The starting design is a nanobody that sits against strands and neighbouring loops of a cupin domain-containing protein from Betaproteobacteria.

Target: MSKIVVVKNPSQEKLNELGVSKWAIWEKEVSKFPIDFGSTECAYVLDGEILVTPKGGEPVRIVAGDLVAFHAGLDSQWEVIKPLRKHYSYDFPNGF

Starting nanobody: EVQLVESGGGLVQAGGSLRLSCVASGIVSGLNHAAWYRQPPGNERDWVATIPQLSIIYADSVKGRFTVSRDNAKNTLYLQMNSLEPEDTATYYCWDKDRIIWGQGTLVTVSS

The predicted pose of the binder on its target:
């Protein structure tokens, strides 16, 4: 069961409904590190490329234009392949 | 280089309270995107709370008993733990999610 859900190139209407433009920004240089998610994070990638590998799972490639949910309980290894810039929030509407 | 130092752990009887501190050194700006985790002896690390910029999100097992607060002047996060139970026994860690650094932990032991 995947704890990472990717919606590629969502419509501007969807981004507006979620309020993405008001979400905080997170940036990260090329690097490798673990990230655990105790609570679900929704993110919209503005720039960059990452590979996120759940513990015991398959790697997921995430790029600019992706809207992604990192669901609660996800333990993952991140590889930032191209410098990342993304919106993120823990307060977003249901239905993702 | 940024370092996180937790403190305030110790031995407490069930029903008691403790206040943990996480001090960030080497930076003036505070912990803006952080979390508290705990690791019970012999077990995996458990999530306790997430501290985003706006609201604090707690694990169900600690909701209503634990409270996070912030003192920006001291670059410090606090974890106020009330109504402690033996199941809360663990080494408590703070985590700076922006810088991907962990503190070394502070041990909390709750006796029945």

All structures and binding outcomes here are computed, not measured. Residues are numbered sequentially along each chain, rather than by an antibody scheme.

The binder surrounds target Y90 with H33 from CDR1 and T50, P52 and I57 from CDR2, while S55 hydrogen-bonds to target D91. In CDR3, K97 forms a salt bridge with target E41, D98 hydrogen-bonds to target W26, and W95 and I100 cover a hydrophobic patch at target F33 and I35. From the framework, Y37 hydrogen-bonds to the backbone of target D36, and W47 rests on target G38 and S39. Each trial swaps binder residues in the baseline, the best design so far.

What happens with S55Y, W95T and I100L together? The design ranks worse. Its placement is uncertain, but threonine probably cannot cover target I35 as tryptophan does, and tyrosine may not reproduce serine's bond to target D91.

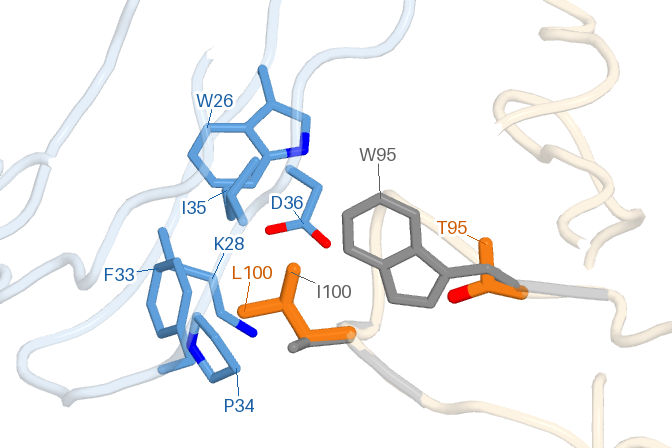
I100L and W95T overlaid on the earlier pose near target F33 and I35, with old side chains gray, new ones orange and target residues blue. The close-ups each come from a single predicted structure, whose polar contacts are dashed; some don't hold up in repeat predictions, and the text doesn't count them.

How does K97L fare alone? Computed binding goes down. No reliable pose emerges, but leucine can make neither lysine's salt bridge to target E41 nor its hydrogen bond to target Y90, a likely reason for the loss.

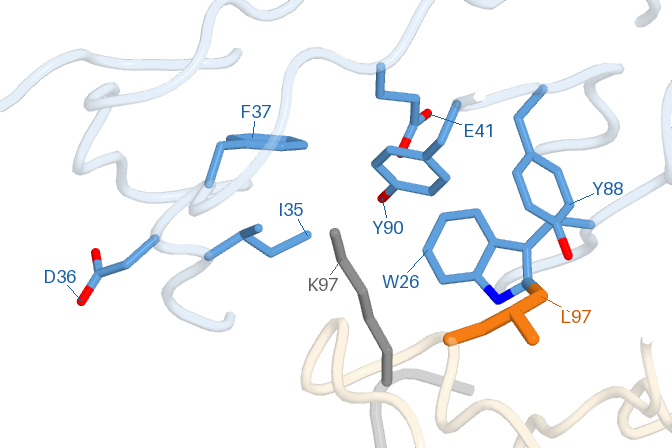
K97L near target E41 and Y90.

What about T50E, S55I and D98N? The variant is expected to be a weaker binder. The old residues hydrogen-bond to target S39, D91 and W26, respectively. With the new contacts unresolved, any of these swaps could be responsible.

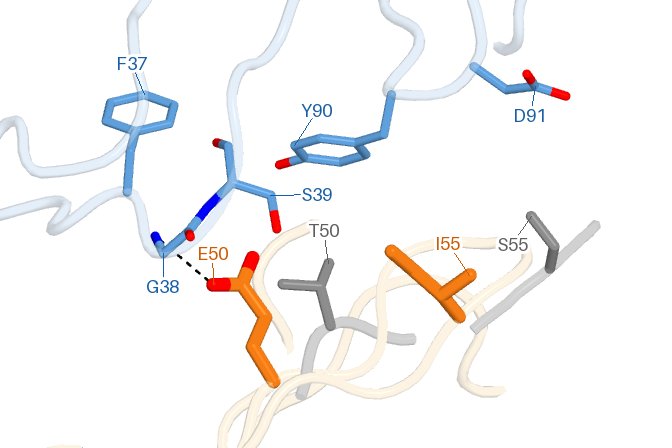
T50E and S55I near target S39, Y90 and D91.

What comes of pairing I57V with I100L? The pair ranks worse. Both swaps keep hydrophobic side chains where isoleucines meet the target's Y90 and its F33 and I35 patch. Shape may matter, though the pose is too uncertain to show how.

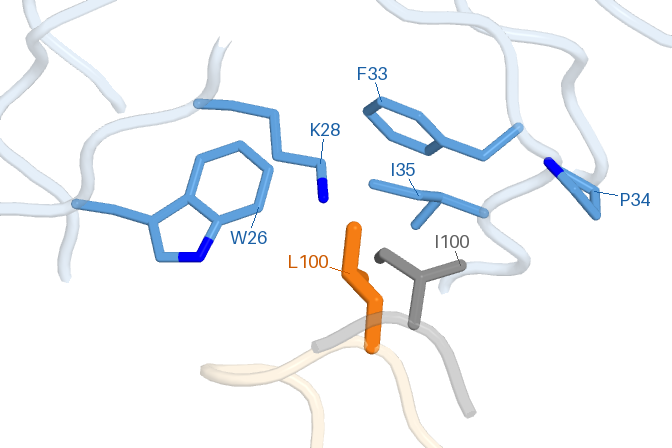
I100L near target F33 and I35.

And if I57V comes with L54T and I56T? Computed binding goes up, and all three swaps enter the baseline. The shorter V57 only grazes target S39 and Y90, binder S55 loses its bond to target D91, and positions 54 and 56 have no steady target contact before or after. The threonines make CDR2 more polar, but the contacts do not explain the gain.

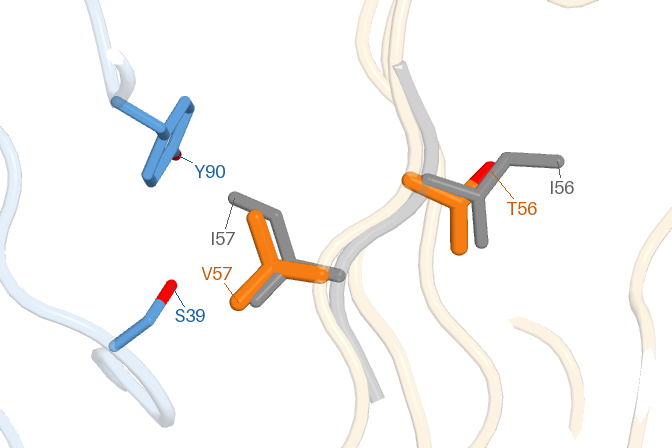
I57V and I56T with target S39 and Y90.

How does this baseline respond to H33A, P52W and K97W? It is predicted to bind far more weakly, with no dependable pose. Alanine removes a ring that nestles against and hydrogen-bonds to target Y88 and Y90. The tryptophans add bulk near target Y90 and remove the charge facing target E41, so several causes are plausible.

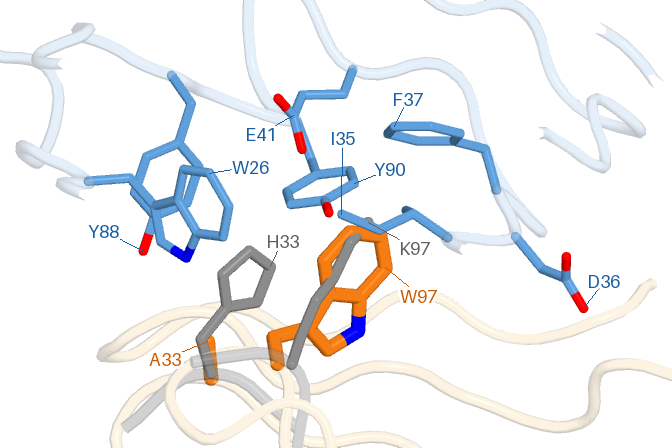
K97W and H33A overlaid on the earlier pose near target E41, Y88 and Y90.

What do W95F and I100M do in CDR3? The design ranks far worse. In the baseline, W95 lies against target I35 and D36, and I100 against target F33 and I35. The new arrangement is unclear, but a smaller ring and a more flexible chain may fit less snugly, despite remaining hydrophobic.

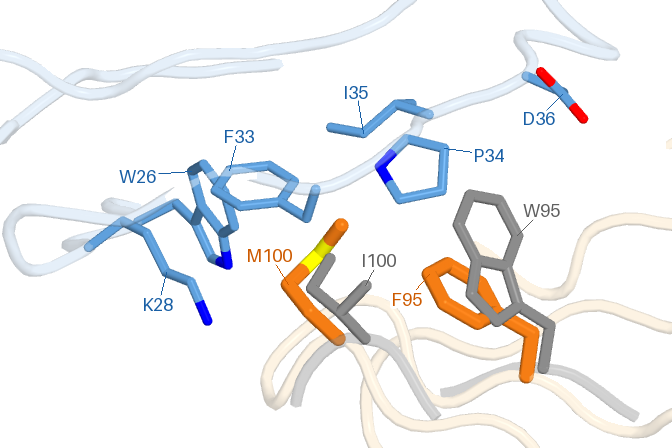
I100M and W95F near target F33, I35 and D36.

What does K97W do by itself? Computed binding drops sharply, so this swap needs no help from H33A or P52W to cause a large loss. The binder cannot be placed reliably, but a bulky neutral ring is presumably a poor substitute for the charge paired with target E41.

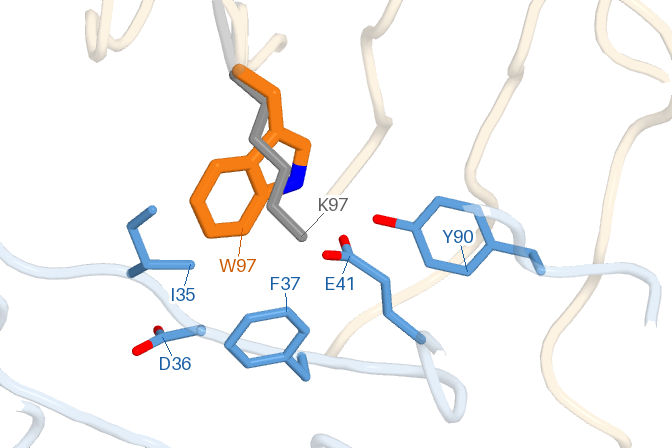
K97W overlaid on the earlier pose near target E41 and Y90.

How about P52I in CDR2? This is expected to be a much weaker binder. Proline rests against target Y90 and restricts its own loop's backbone. Branched isoleucine might crowd the site or reshape the loop, though no clear pose is available to tell.

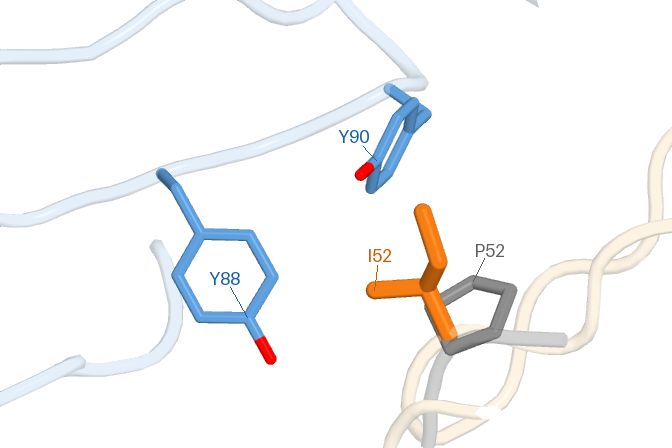
P52I overlaid on the earlier pose near target Y88 and Y90.

Where do V28I, T54L and K97Y lead? The variant ranks far worse, and its contacts are unresolved. Binder V28 and T54 have no steady hold on the target, so suspicion falls on losing the salt bridge to target E41, in line with the single swaps at 97.

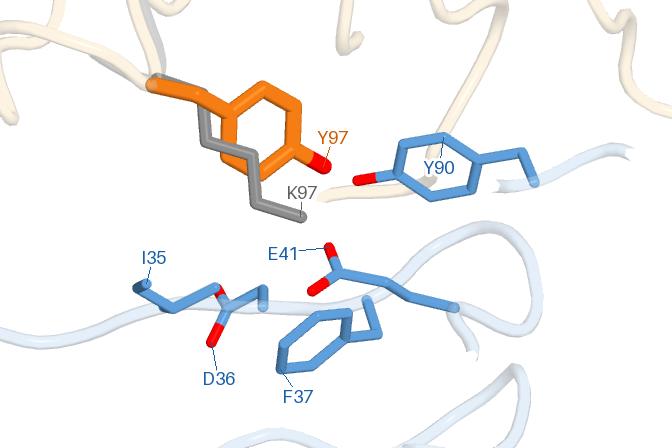
K97Y near target E41 and Y90.

What if K97R accompanies I100L? The design is predicted to bind more tightly and becomes the baseline. Arginine keeps the salt bridge to target E41, although the bond to target Y90 is absent. Leucine retains target F33 and I35 and also reaches target W26 and K28. Binder Y37 regains its bond to the backbone of target D36, while binder D98 now leans on target W26, trading its earlier hydrogen bond for one involving backbone.

Preserved charge and broader packing plausibly help, but neither swap is isolated. I100L, like I57V, also appears in a losing combination, so context seems to matter.

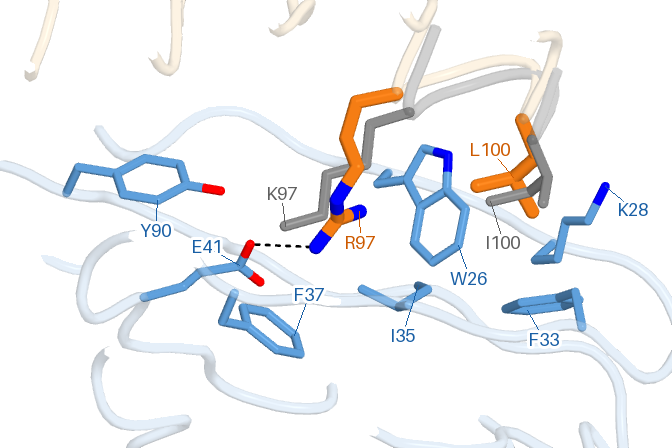
K97R and I100L near target W26, K28, F33, I35 and E41.

What follows from T50P, V57T and D98E? Computed binding falls steeply, leaving no trustworthy pose. The old residues touch target Y90, S39 and W26, respectively. Proline removes a backbone hydrogen-bond donor and could distort the start of CDR2, but its effect cannot be separated from the others.

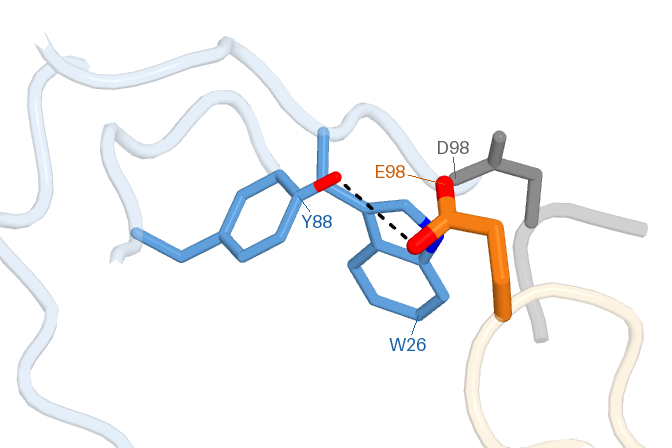
D98E near target W26 and Y88.

How do T54L, R97Y and L100I compare with the baseline? Together they rank far worse. Two swaps restore starting residues, while tyrosine again removes the positive partner of target E41. That lost charge is a likely contributor, although the new geometry is uncertain.

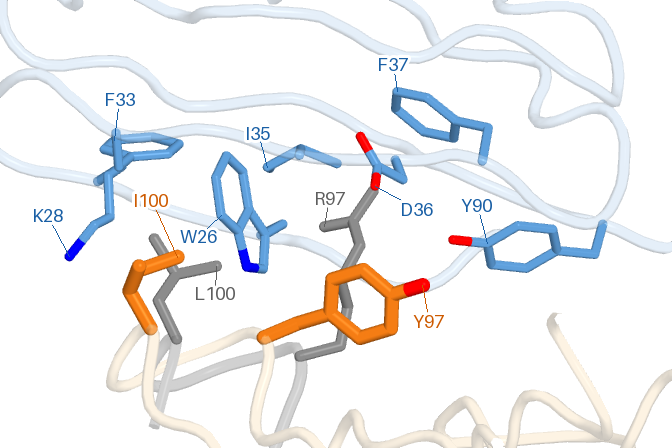
R97Y and L100I near target W26, F33, I35 and Y90.

And R97I alone? The variant is predicted to bind much more weakly. It has no settled pose, and isoleucine cannot replace arginine's salt bridge to target E41. Aliphatic and aromatic replacements both lose here, which suggests that charge matters more than hydrophobic bulk.

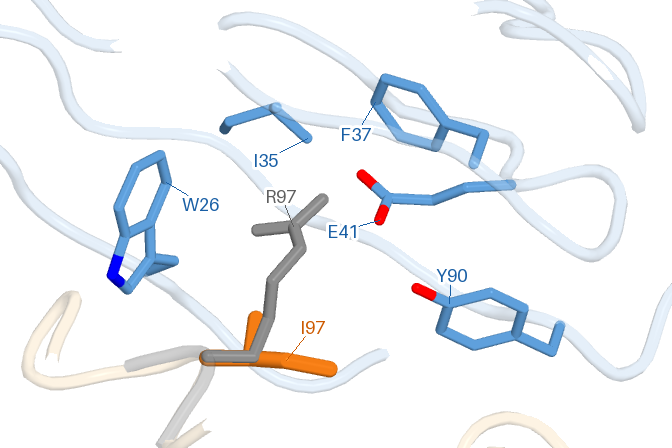
R97I overlaid on the earlier pose near target E41 and Y90.

What does P52D bring? Computed binding rises sharply, and the swap joins the baseline. Where proline touches target Y90, aspartate lies against target Y88. Set beside P52I, this suggests that a short polar side chain suits the spot. The gain belongs to this swap, but D52 shows no salt bridge or hydrogen bond to the target to explain its size.

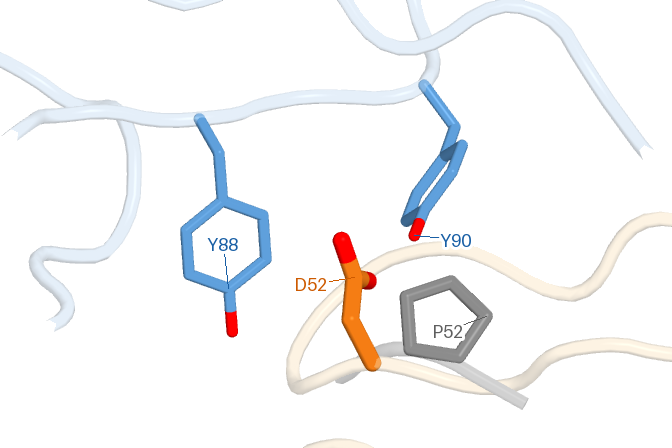
P52D near target Y88 and Y90.

What is the effect of D52Y, D98S and L100D? The design ranks far worse, and it adopts a different pose. Y52 leaves target Y88 for target W26, I35 and E41, hydrogen-bonding to target E41 and K86. S98 moves from target W26 to target Y88 and Y90, and D100 has no steady contact. Placing a charge on the patch that leucine covers may encourage this rearrangement.

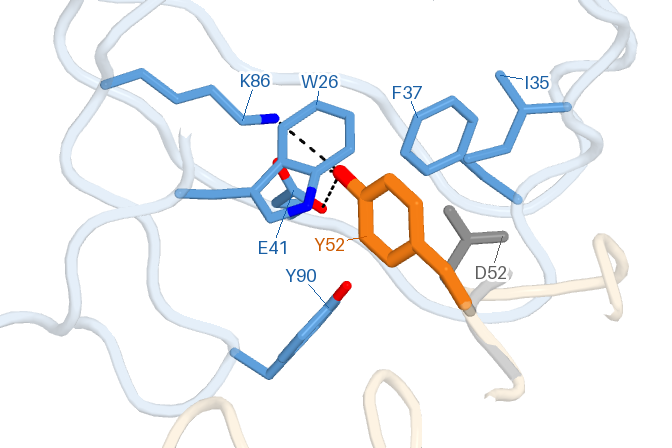
D52Y near target W26, I35, E41 and K86, with the old binder overlaid on the new pose.

How do S29K, H33N and R97K fare? The result is expected to be a far weaker binder, with uncertain placement. S29 has no steady target contact, and lysine at 97 pairs with target E41 in earlier baselines. Losing histidine's fit against target Y88 and Y90 is therefore a reasonable suspect, though unproven.

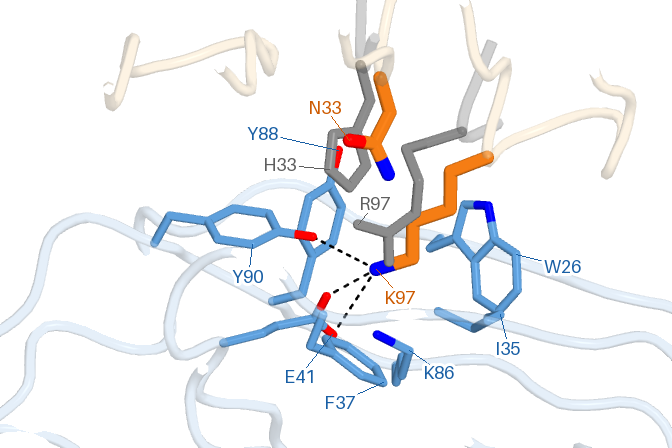
R97K and H33N near target E41, Y88 and Y90.

What about D52T, D98E and L100I? Computed binding goes down. T52 touches target Y90 instead of Y88, E98 preserves the contacts with target W26, and I100 no longer reaches target K28. Binder V57 also loses target S39, and binder R97 comes close to the like charge of target K86. These small shifts may add up.

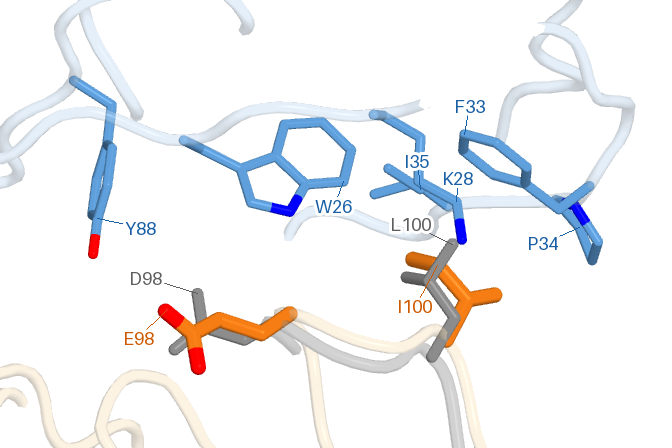
L100I and D98E near target W26, K28, F33 and I35.

The best design overall carries P52D, L54T, I56T, I57V, K97R and I100L. It ranks far better than the start, and its interface is predicted with confidence.

Best design: EVQLVESGGGLVQAGGSLRLSCVASGIVSGLNHAAWYRQPPGNERDWVATIDQTSTVYADSVKGRFTVSRDNAKNTLYLQMNSLEPEDTATYYCWDRDRLIWGQGTLVTVSS

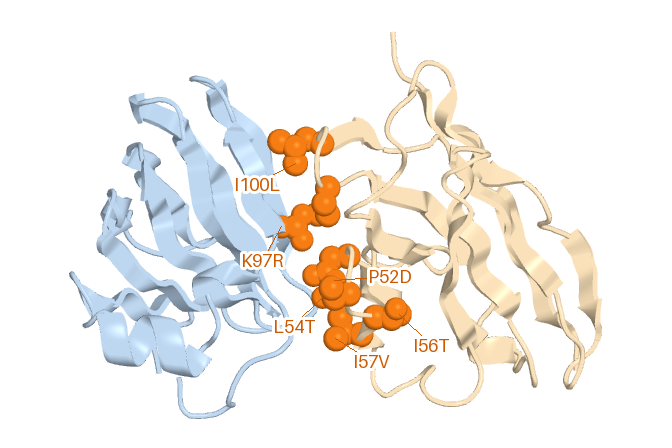
The whole final complex, with the target pale blue, the binder pale orange and side chains that differ from the start as orange spheres.

Against this target, the predictions favor a positive side chain at binder position 97 facing target E41, with arginine in the best design. They favor hydrophobic cover from W95 and L100 around target I35, with L100 extending to target W26, K28 and F33. Beside target Y88 and Y90, they favor aspartate at 52, the clearest single gain, in a design that keeps H33 for packing and hydrogen bonding.

Binder Y37, W47, T50, V57 and D98 complete the modelled interface, although their individual contributions are untested. The predictions argue against neutral residues at 97 and isoleucine at 52. More tentatively, because the swaps come in combinations, they also disfavor large rings at 52, smaller residues at 33 or 95, and a negative charge at 100.